# Antibody Fv substitutions against a Rossellomorea marisflavi HicB antitoxin

The target was the type II toxin-antitoxin system HicB family antitoxin from Rossellomorea marisflavi.

Target sequence: MSSVIYKYYAVIEEEQEEDGSSAFIVSFPDLDNVFTDGDTLEEAVKHAWEVLVSMLWICEEDGTPFSPPSPVSTLKDRLKEGDSLVLIEVDTDKDGLE

Starting Fv, with VH and VL each numbered sequentially: VH: QVQLQQSGAELVRAGSSVKMSCKASGYTRSRSYNNWVKQRPGQGLEWIGYIYTEDGDTSYNEKFKGKTTLTVDRSSSTAYMQLRSLTSEDAAVYFCARDGLRHYIGGSITMASWGQGTTLTVSS VL: DIQMTQTTSSLSASLGDRVTISCRASQDKLILVNWYQQKPDGTVKLLIYYRRSLESGVPSRFSGSGSGTDYSLTISNLEHEDIATYFCQQQRNLPPTFGGGTKLEIK

The predicted pose of the binder on its target:
């Protein structure tokens, strides 16, 4: 069948841990209970892609509807100072959603 | 990478209780799920439950409700599991295992880092 | 609860071989499956998460696959350090459940 491209924004927040190190915490404004993290921003973006692929796969298998992606303009008003907003793209043909 | 150090082996009398510890050190995440897993000789692994270290929220396998209590002391980065009313069926190796938000989907569980295990022997 | 079954409890192979360890879920929907290695000294580590993703620091000769009810871990080019018991675990529903394990020995 034809491929579908999913595009969701991830919000990545830098959080300082008790030991002084940084954690980059990932959430998806449009997807409840989908989180990940990384030691660096780059790592967090990679992990965001991985968790998004997996969540979409589960939702398609369950037949569970998932929220459509929000326009970036509505998301920018909800960002805290220092947050990064990153577009994550999943291609159903290439990323194993079958 | 978080390192998990579990308390030492225990020999405990049937009918009594025991409390084991799991101390996290190294590169620790405050937003973490600390899991406990039971392994009896010649048997597989059984998930007991988790405690979320940020707020102390717990989830238990129904099989272990009433048998176990999970707690955490955030100031020492130590999670605890208490087992009560011990019987010979409780004799096992008990692992703690932890993951942060790294693999979090809808409350579903991956166990990225494991402690060395605590051996529990129950005497009659 | 989803039950995970590893019908092969032990498996013997030679250095350099390719082996496949199987795991079957009791439900016919796709699940996320994790794979763990338990060394003879009892230490446990995560190898594969989300069915096919390789955990950091794990050699690329390990790979995961599967769909529906059938999942597998493949180890290519077997080495001595691969002597261990391998467990699958479903990451779909609480409680997470494990397969019974497959003990791998090298001839």
């Amino acid at each position: 069948m034809s491929s579908v491209i999913y595009k969701y924004y991830a919000v990545i927040e830098e959080e300082q841990e008790e030991d002084g190190s940084s954690a980059f915490i990932v959430s998806f404004p449009d997807l409840d209970n989908v989180f990940t993290d990384g030691d660096t921003l780059e790592e967090a973006v990679k992990h965001a892609w991985e968790v998004l692929v997996s969540m979409l796969w589960i939702c398609e298998e369950d037949g569970t509807p998932f929220s459509p992606p929000s326009p970036v303009s509505t998301l920018k008003d909800r960002l805290k100072e220092g947050d990064s907003l990153v577009l994550i793209e999943v291609d159903t043909d290439k990323d194993g959603l079958e | 990478q978080v390192q998990l150090q579990q308390s030492g082996a225990e020999l405990v009398r049937a009918g009594s209780s025991v409390k084991m510890s799991c101390k996290a050190s190294g590169y620790t995440r405050s937003r973490s799920y600390n899991n406990w897993v039971k392994q009896r000789p010649g048997q597989g692994l059984e998930w007991i439950g988790y405690i979320y270290t940020e707020d102390g929220d717990t989830s238990y396998n129904e099989k272990f409700k009433g048998k176990t209590t999970l707690t955490v002391d955030r100031s020492s980065s130590t999670a605890y599991m208490q087992l009560r009313s011990l019987t010979s069926e409780d004799a096992a190796v008990y692992f703690c295992a932890r993951d942060g938000l790294r693999h979090y989907i809808g409350g579903s569980i991956t166990m990225a880092s494991w402690g060395q295990g605590t051996t529990l022997t129950v005497s009659s | 609860d989803i039950q995970m079954t590893q019908t092969t409890s032990s498996l013997s192979a030679s250095l350099g071989d390719r082996v496949t360890i199987s795991c079957r879920a009791s439900q016919d929907k796709l699940i996320l499956v994790n794979w763990y290695q338990q060394k003879p000294d009892g230490t446990v580590k995560l190898l594969i998460y989300y069915r096919r993703s390789l955990e950091s620091g794990v050699p690329s000769r390990f790979s995961g696959s599967g769909s529906g009810t059938d999942y597998s871990l493949t180890i290519s080019n077997l080495e001595h350090e691969d002597i261990a018991t391998y467990f699958c675990q479903q990451q779909r529903n609480l409680p997470p459940t494990f397969g019974g394990g497959t003990k791998l020995e090298i001839k």

All structures and effects described here came from computation, and none was measured in an experiment.

## The VH loops and CDR-L2

The first mutant combined VH T28S, VH Y104R and VL R51K, and it ranked better than the starting design. In CDR-L2, VL R51 had rested against target W57, whereas the lysine hydrogen-bonded to the backbone of target L97, a residue that VL Y50 now also reached. In CDR-H3, VH Y104 had lain against target N33 and F35 and shared a backbone hydrogen bond with F35, but the arginine only grazed them. VH position 28 stayed at the fringe of target E17 and D19. No substitution could be credited alone, and all three were carried forward as the running best.

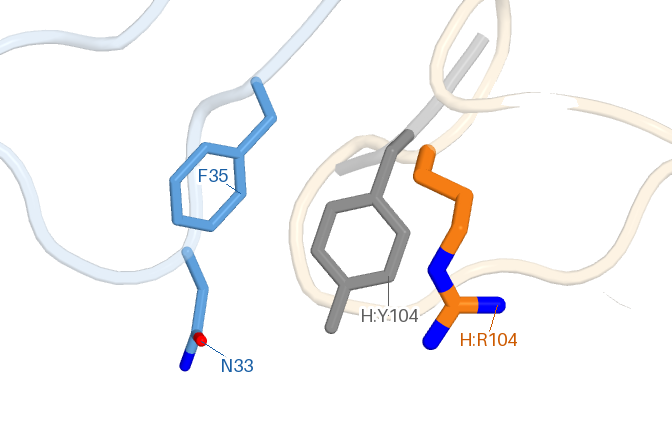
VH Y104R near target N33 and F35, with the old side chain in gray, the new one in orange and target residues in blue. Here and below, any dashes link polar atoms that lie close in one sampled model; the text goes by what most predictions agree on, which may be fewer bonds.

VH S30T, VH T53V and VL K51A together scored far below the running best. VH S30 had hydrogen-bonded to target E17 through both backbone and side chain, and the threonine kept neither bond. VL A51 touched target W57 but lost the bond to L97, while VH position 53 made no lasting contact either way. VH R102 also lost its polar links to target H47 and E50, so the damage spread beyond the substituted sites.

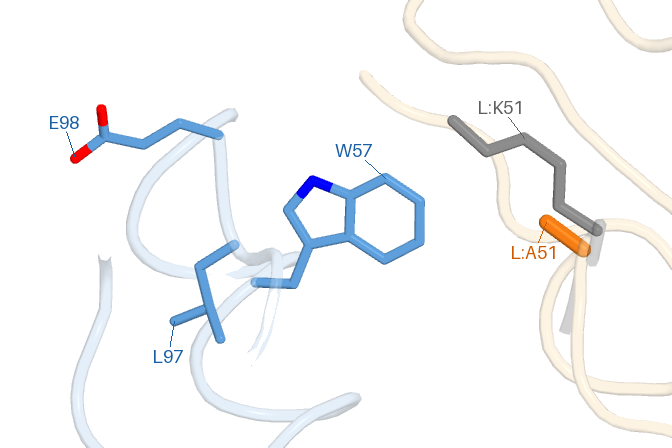
VL K51A with target W57, L97 and E98.

On its own, VL K51A was predicted to bind more weakly than the running best. Alanine could not hydrogen-bond to the target L97 backbone, and VL Y50 lost its contact with L97 too. The lysine therefore probably helped hold this target loop against CDR-L2. The smaller penalty suggested that the VH substitutions had added to the previous mutant's decline.

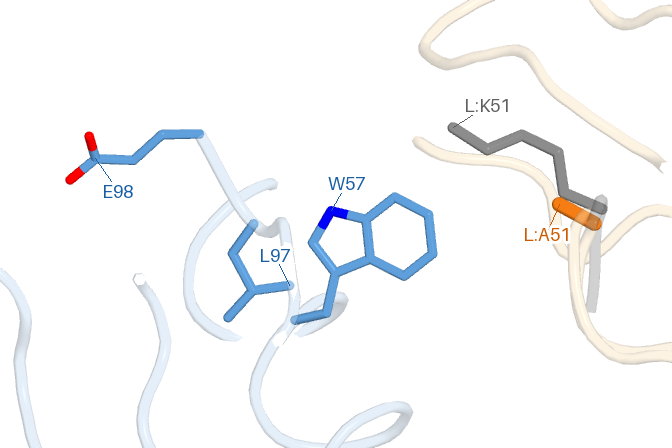
VL K51A as a single substitution, with target W57, L97 and E98.

## CDR-H3 and the target helix at H47 and E50

VH R102H ranked far worse than the running best. The arginine had lain along target H47, hydrogen-bonded to it and formed a salt bridge with E50, while its backbone bonded to target T36. Histidine retained the backbone bond and the packing but neither polar side-chain interaction. Being shorter and mostly uncharged, it apparently could not replace the guanidinium group.

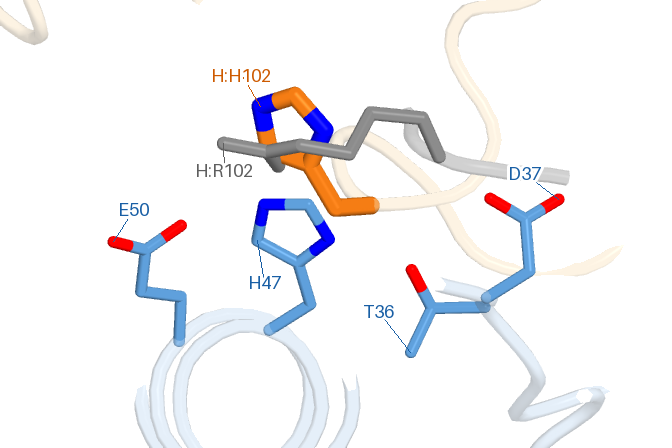
VH R102H with target T36, D37, H47 and E50.

A threonine at the same site, VH R102T, was also predicted to be strongly deleterious. The Fv could not be placed reliably on the target, so no new contacts could be read. A short, neutral side chain would be unable to span the gap to target H47 and E50 as arginine had.

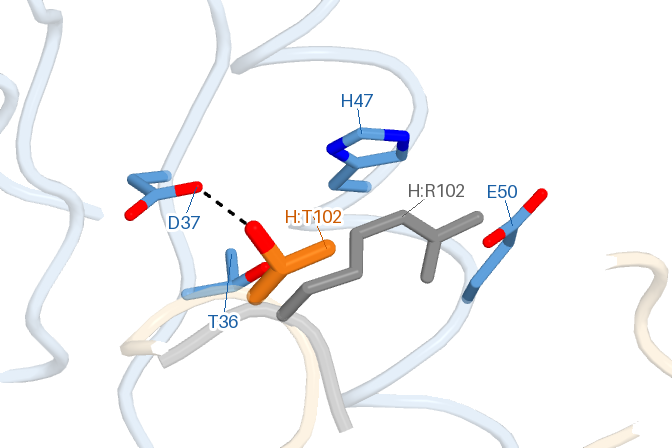
VH R102T with target T36, D37, H47 and E50.

## CDR-H1, CDR-H3 and the target strands

The CDR-H1 mutant carrying VH G26I, Y27T and R31Y scored far below the running best. VH I26 gained a contact with target E18, where glycine had only brushed D19. However, VH T27 gave up the tyrosine's packing against target S21 and its hydrogen bond to the S22 backbone. VH Y31 replaced none of the arginine's contacts, namely a salt bridge with target E15 and packing against E15 and I25. The bonds from VH S30 to target E17 vanished as well. One new contact seemed poor compensation, although the blame could not be divided.

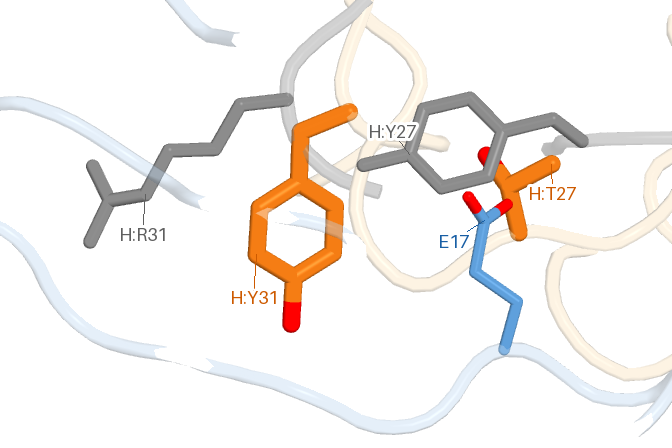
VH Y27T and R31Y near target E17, with the old binder laid onto the new pose.

With VH R102G, predicted binding was much weaker. Removing the side chain erased the interactions with target H47 and E50, leaving only a backbone hydrogen bond, now to F35 instead of T36. The Fv settled differently, and the CDR-H1 contacts were rearranged. All three replacements thus pointed to a need for arginine's reach and charge.

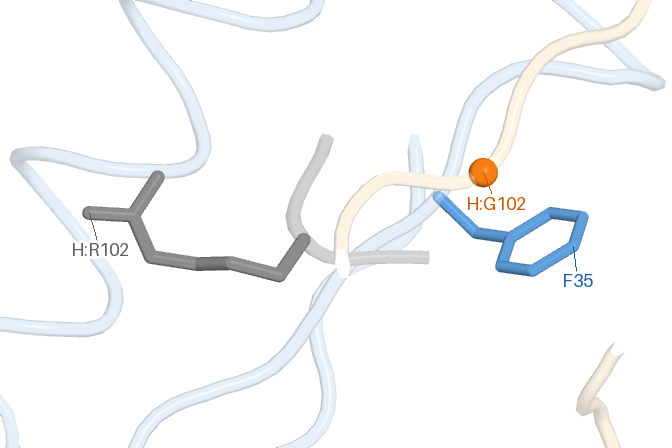
VH R102G near target F35, with the old binder laid onto the new pose.

VH S28M, VH G107L and VL Y49G, introduced together, ranked far worse and gave no dependable model of the complex. The framework residue VL Y49 had both packed against and hydrogen-bonded to target E50, which glycine could not do. VH S28 had been peripheral and VH G107 had made no stable contact, though a leucine there might have crowded CDR-H3 or restricted its backbone. The cause remained unresolved.

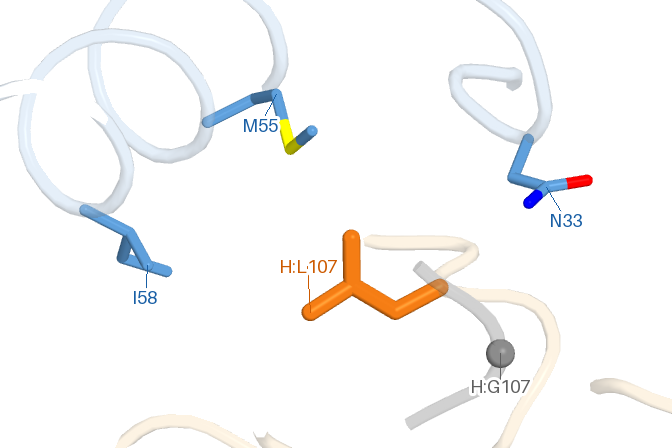
VH G107L with target N33, M55 and I58.

The single substitution VH R29F was predicted to be highly deleterious. The arginine had formed salt bridges with target D37 and D39, hydrogen-bonded to the G38 backbone and rested against A23. With phenylalanine, the binding arrangement became uncertain. An aromatic ring offered bulk but no charge or hydrogen-bond donor, which probably suited this acidic patch poorly.

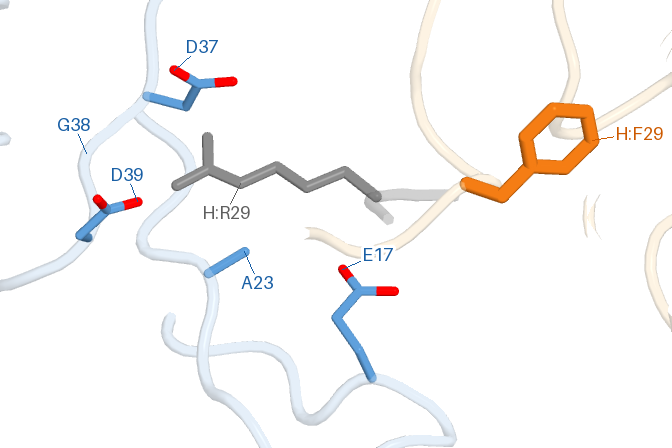
VH R29F laid onto the earlier design's pose, with target E17, A23, D37, G38 and D39.

## VL and the target helix from E50 to E61

VL Y50W was predicted to bind more tightly than the running best. The tyrosine had contacted target S54 and L97, and tryptophan kept both while extending to E50 and V51. Its larger ring probably covered more of the helix face without giving up the adjacent loop. The substitution was carried forward, and this mutant became the running best.

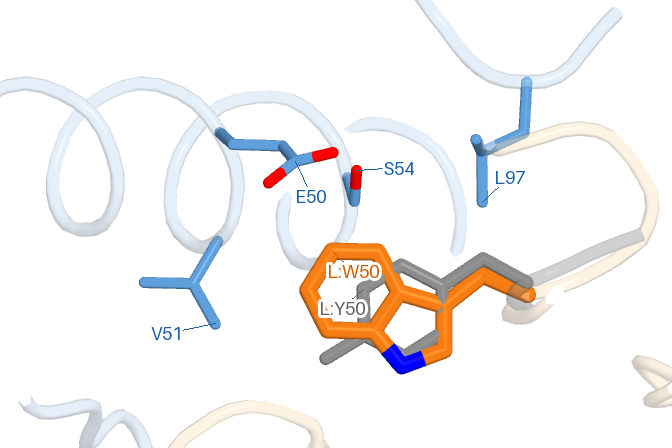
VL Y50W with target E50, V51, S54 and L97.

Combining VH G100P, VL L32R and VL Y49T gave a mutant that scored far below the new running best. Its position on the target was too uncertain to interpret, and each substitution had a plausible cost. Proline could have distorted CDR-H3 where glycine skirted target D37. Arginine put a charge where VL L32 had met the hydrophobic target I58, and threonine was probably too short to reproduce the contacts of VL Y49 with target E50.

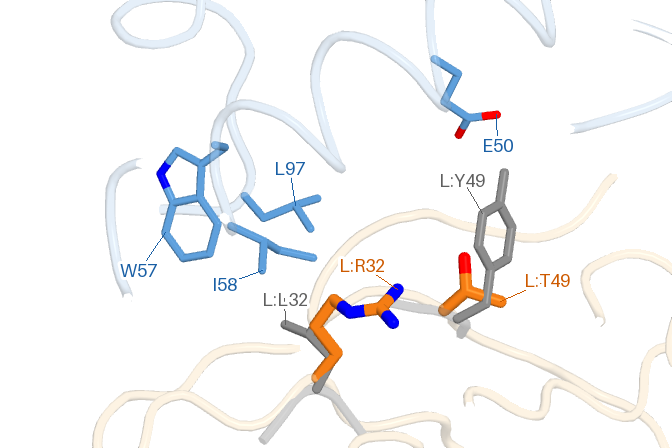
VL L32R and Y49T laid onto the earlier design's pose, with target E50, W57, I58 and L97.

In CDR-L1, VL L30Y ranked far worse. Leucine had nestled against target W57 and I58. Tyrosine preserved those contacts, added packing and a hydrogen bond at target S54, and bonded through its backbone to E61. Yet the Fv moved, and across the interface VH S30 lost its bonds to target E17 and VH R29 its bond to G38. The larger side chain appeared to win local contacts at the expense of the overall fit.

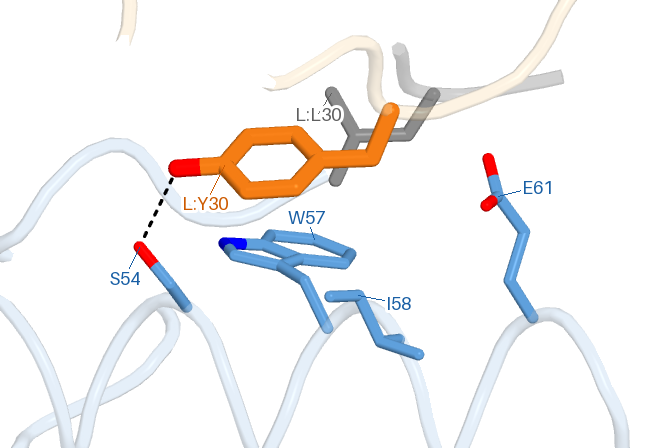
VL L30Y with target S54, W57, I58 and E61, with the old binder laid onto the new pose.

## CDR-H1 and the surrounding loops

Much weaker binding was predicted for VH Y27A with VL L32M and VL R52I. In the running best, VH Y27 lay against target D39 and VL L32 against I58, while VL R52 contacted target L97 and hydrogen-bonded to the G96 backbone. The mutant yielded no trustworthy complex. Alanine removed a ring, methionine changed a hydrophobic shape and isoleucine removed side-chain hydrogen-bond donors, but their effects could not be separated.

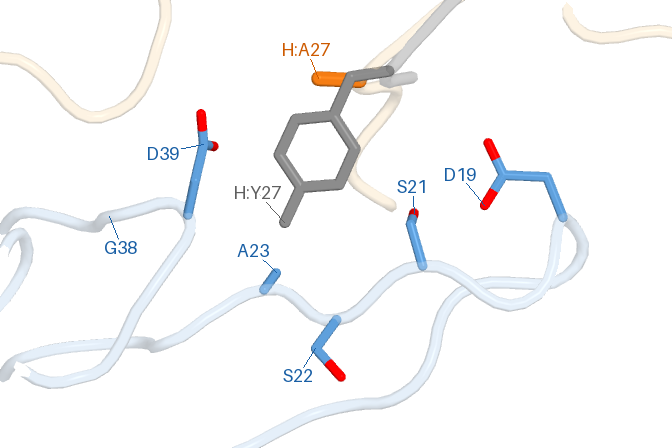
VH Y27A laid onto the earlier design's pose, with target D19, S21, S22, A23, G38 and D39.

VH Y27E alone also scored far below the running best, again without a reliable placement. Like the threonine and alanine tried there, glutamate lacked the aromatic ring, which may have been the shared problem. It would also have brought a negative charge close to target D39.

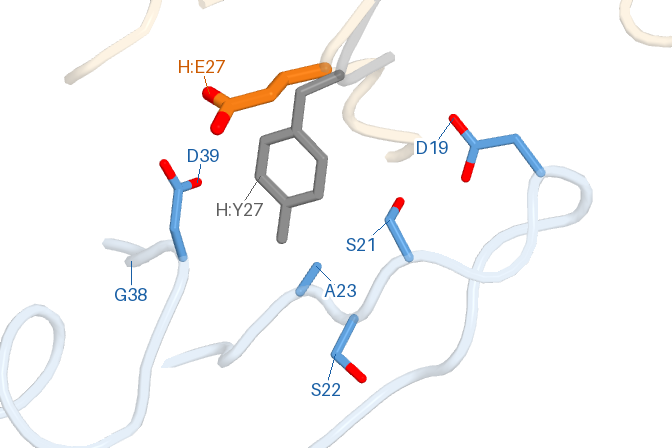
VH Y27E laid onto the earlier design's pose, with target D19, S21, S22, A23, G38 and D39.

The charge reversal VH R29E was predicted to be strongly deleterious. Glutamate kept none of the arginine's contacts with target A23, D37, G38 and D39. The Fv was displaced, and VH S30 and R31 lost their links to target E17 and E15. Together with the phenylalanine result, this suggested that a positive side chain here anchored much of CDR-H1.

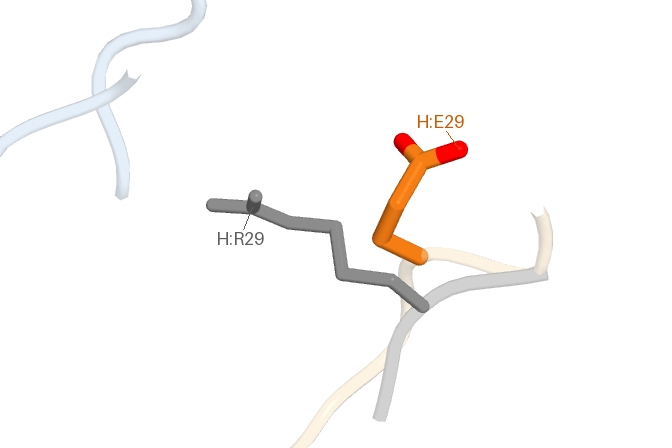
VH R29E, with the old binder laid onto the new pose and no target residue close enough to be drawn.

VH L101Y ranked far worse than the running best. This CDR-H3 leucine had sat against target I25, T36 and D37, with a backbone hydrogen bond to D37. No convincing bound arrangement emerged for tyrosine, whose longer, rigid side chain may not have fitted against these strands.

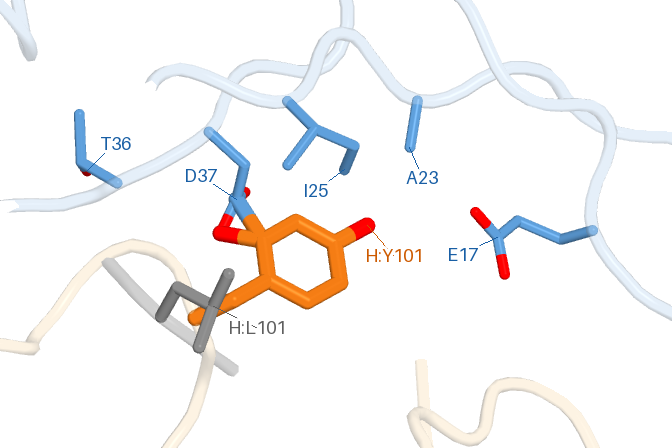
VH L101Y with target E17, A23, I25, T36 and D37.

## What the predictions favored at this interface

The best design overall carried VH T28S, VH Y104R, VL R51K and VL Y50W. It ranked far better than the starting design, and its interface was modelled with confidence.

Best design: VH: QVQLQQSGAELVRAGSSVKMSCKASGYSRSRSYNNWVKQRPGQGLEWIGYIYTEDGDTSYNEKFKGKTTLTVDRSSSTAYMQLRSLTSEDAAVYFCARDGLRHRIGGSITMASWGQGTTLTVSS VL: DIQMTQTTSSLSASLGDRVTISCRASQDKLILVNWYQQKPDGTVKLLIYWKRSLESGVPSRFSGSGSGTDYSLTISNLEHEDIATYFCQQQRNLPPTFGGGTKLEIK

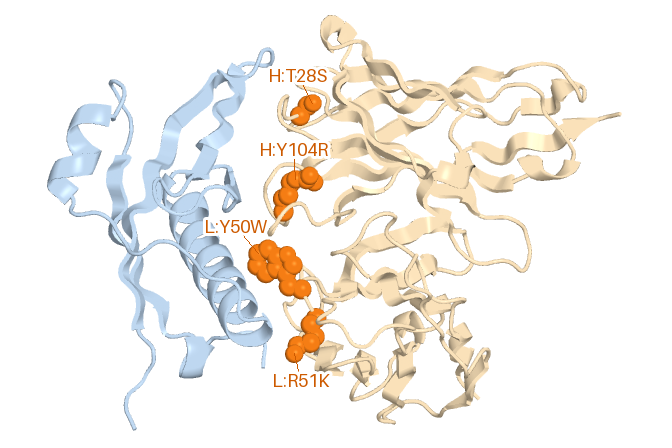
The whole final complex, with the target in pale blue, the binder in pale orange and the side chains that differ from the start as orange spheres.

The predictions favored long, positive side chains at two acidic sites: VH R29 facing target D37 and D39, and VH R102 facing target E50 and H47. They also favored an aromatic residue at VH 27 and a leucine at VH 101 against the target strands. VH S30 and R31 supplied polar links to target E17 and E15, although neither was varied alone.

Along the target helix, the preference was for hydrophobic side chains of the appropriate size, with tryptophan at VL 50 and leucine at VL 30. VH I105, VL L32 and VL Y49 also covered this helix, and VL R92 paired with target D62, but their individual contributions were not isolated. At the target loop around L97, lysine at VL 51 was preferred to alanine, probably for its hydrogen bond to the backbone.

The predictions argued against replacing either anchoring arginine, placing acidic residues opposite target D37 and D39, and enlarging VH L101 or VL L30 to tyrosine. Added bulk was favored where it extended a contact and left the rest of the interface in place.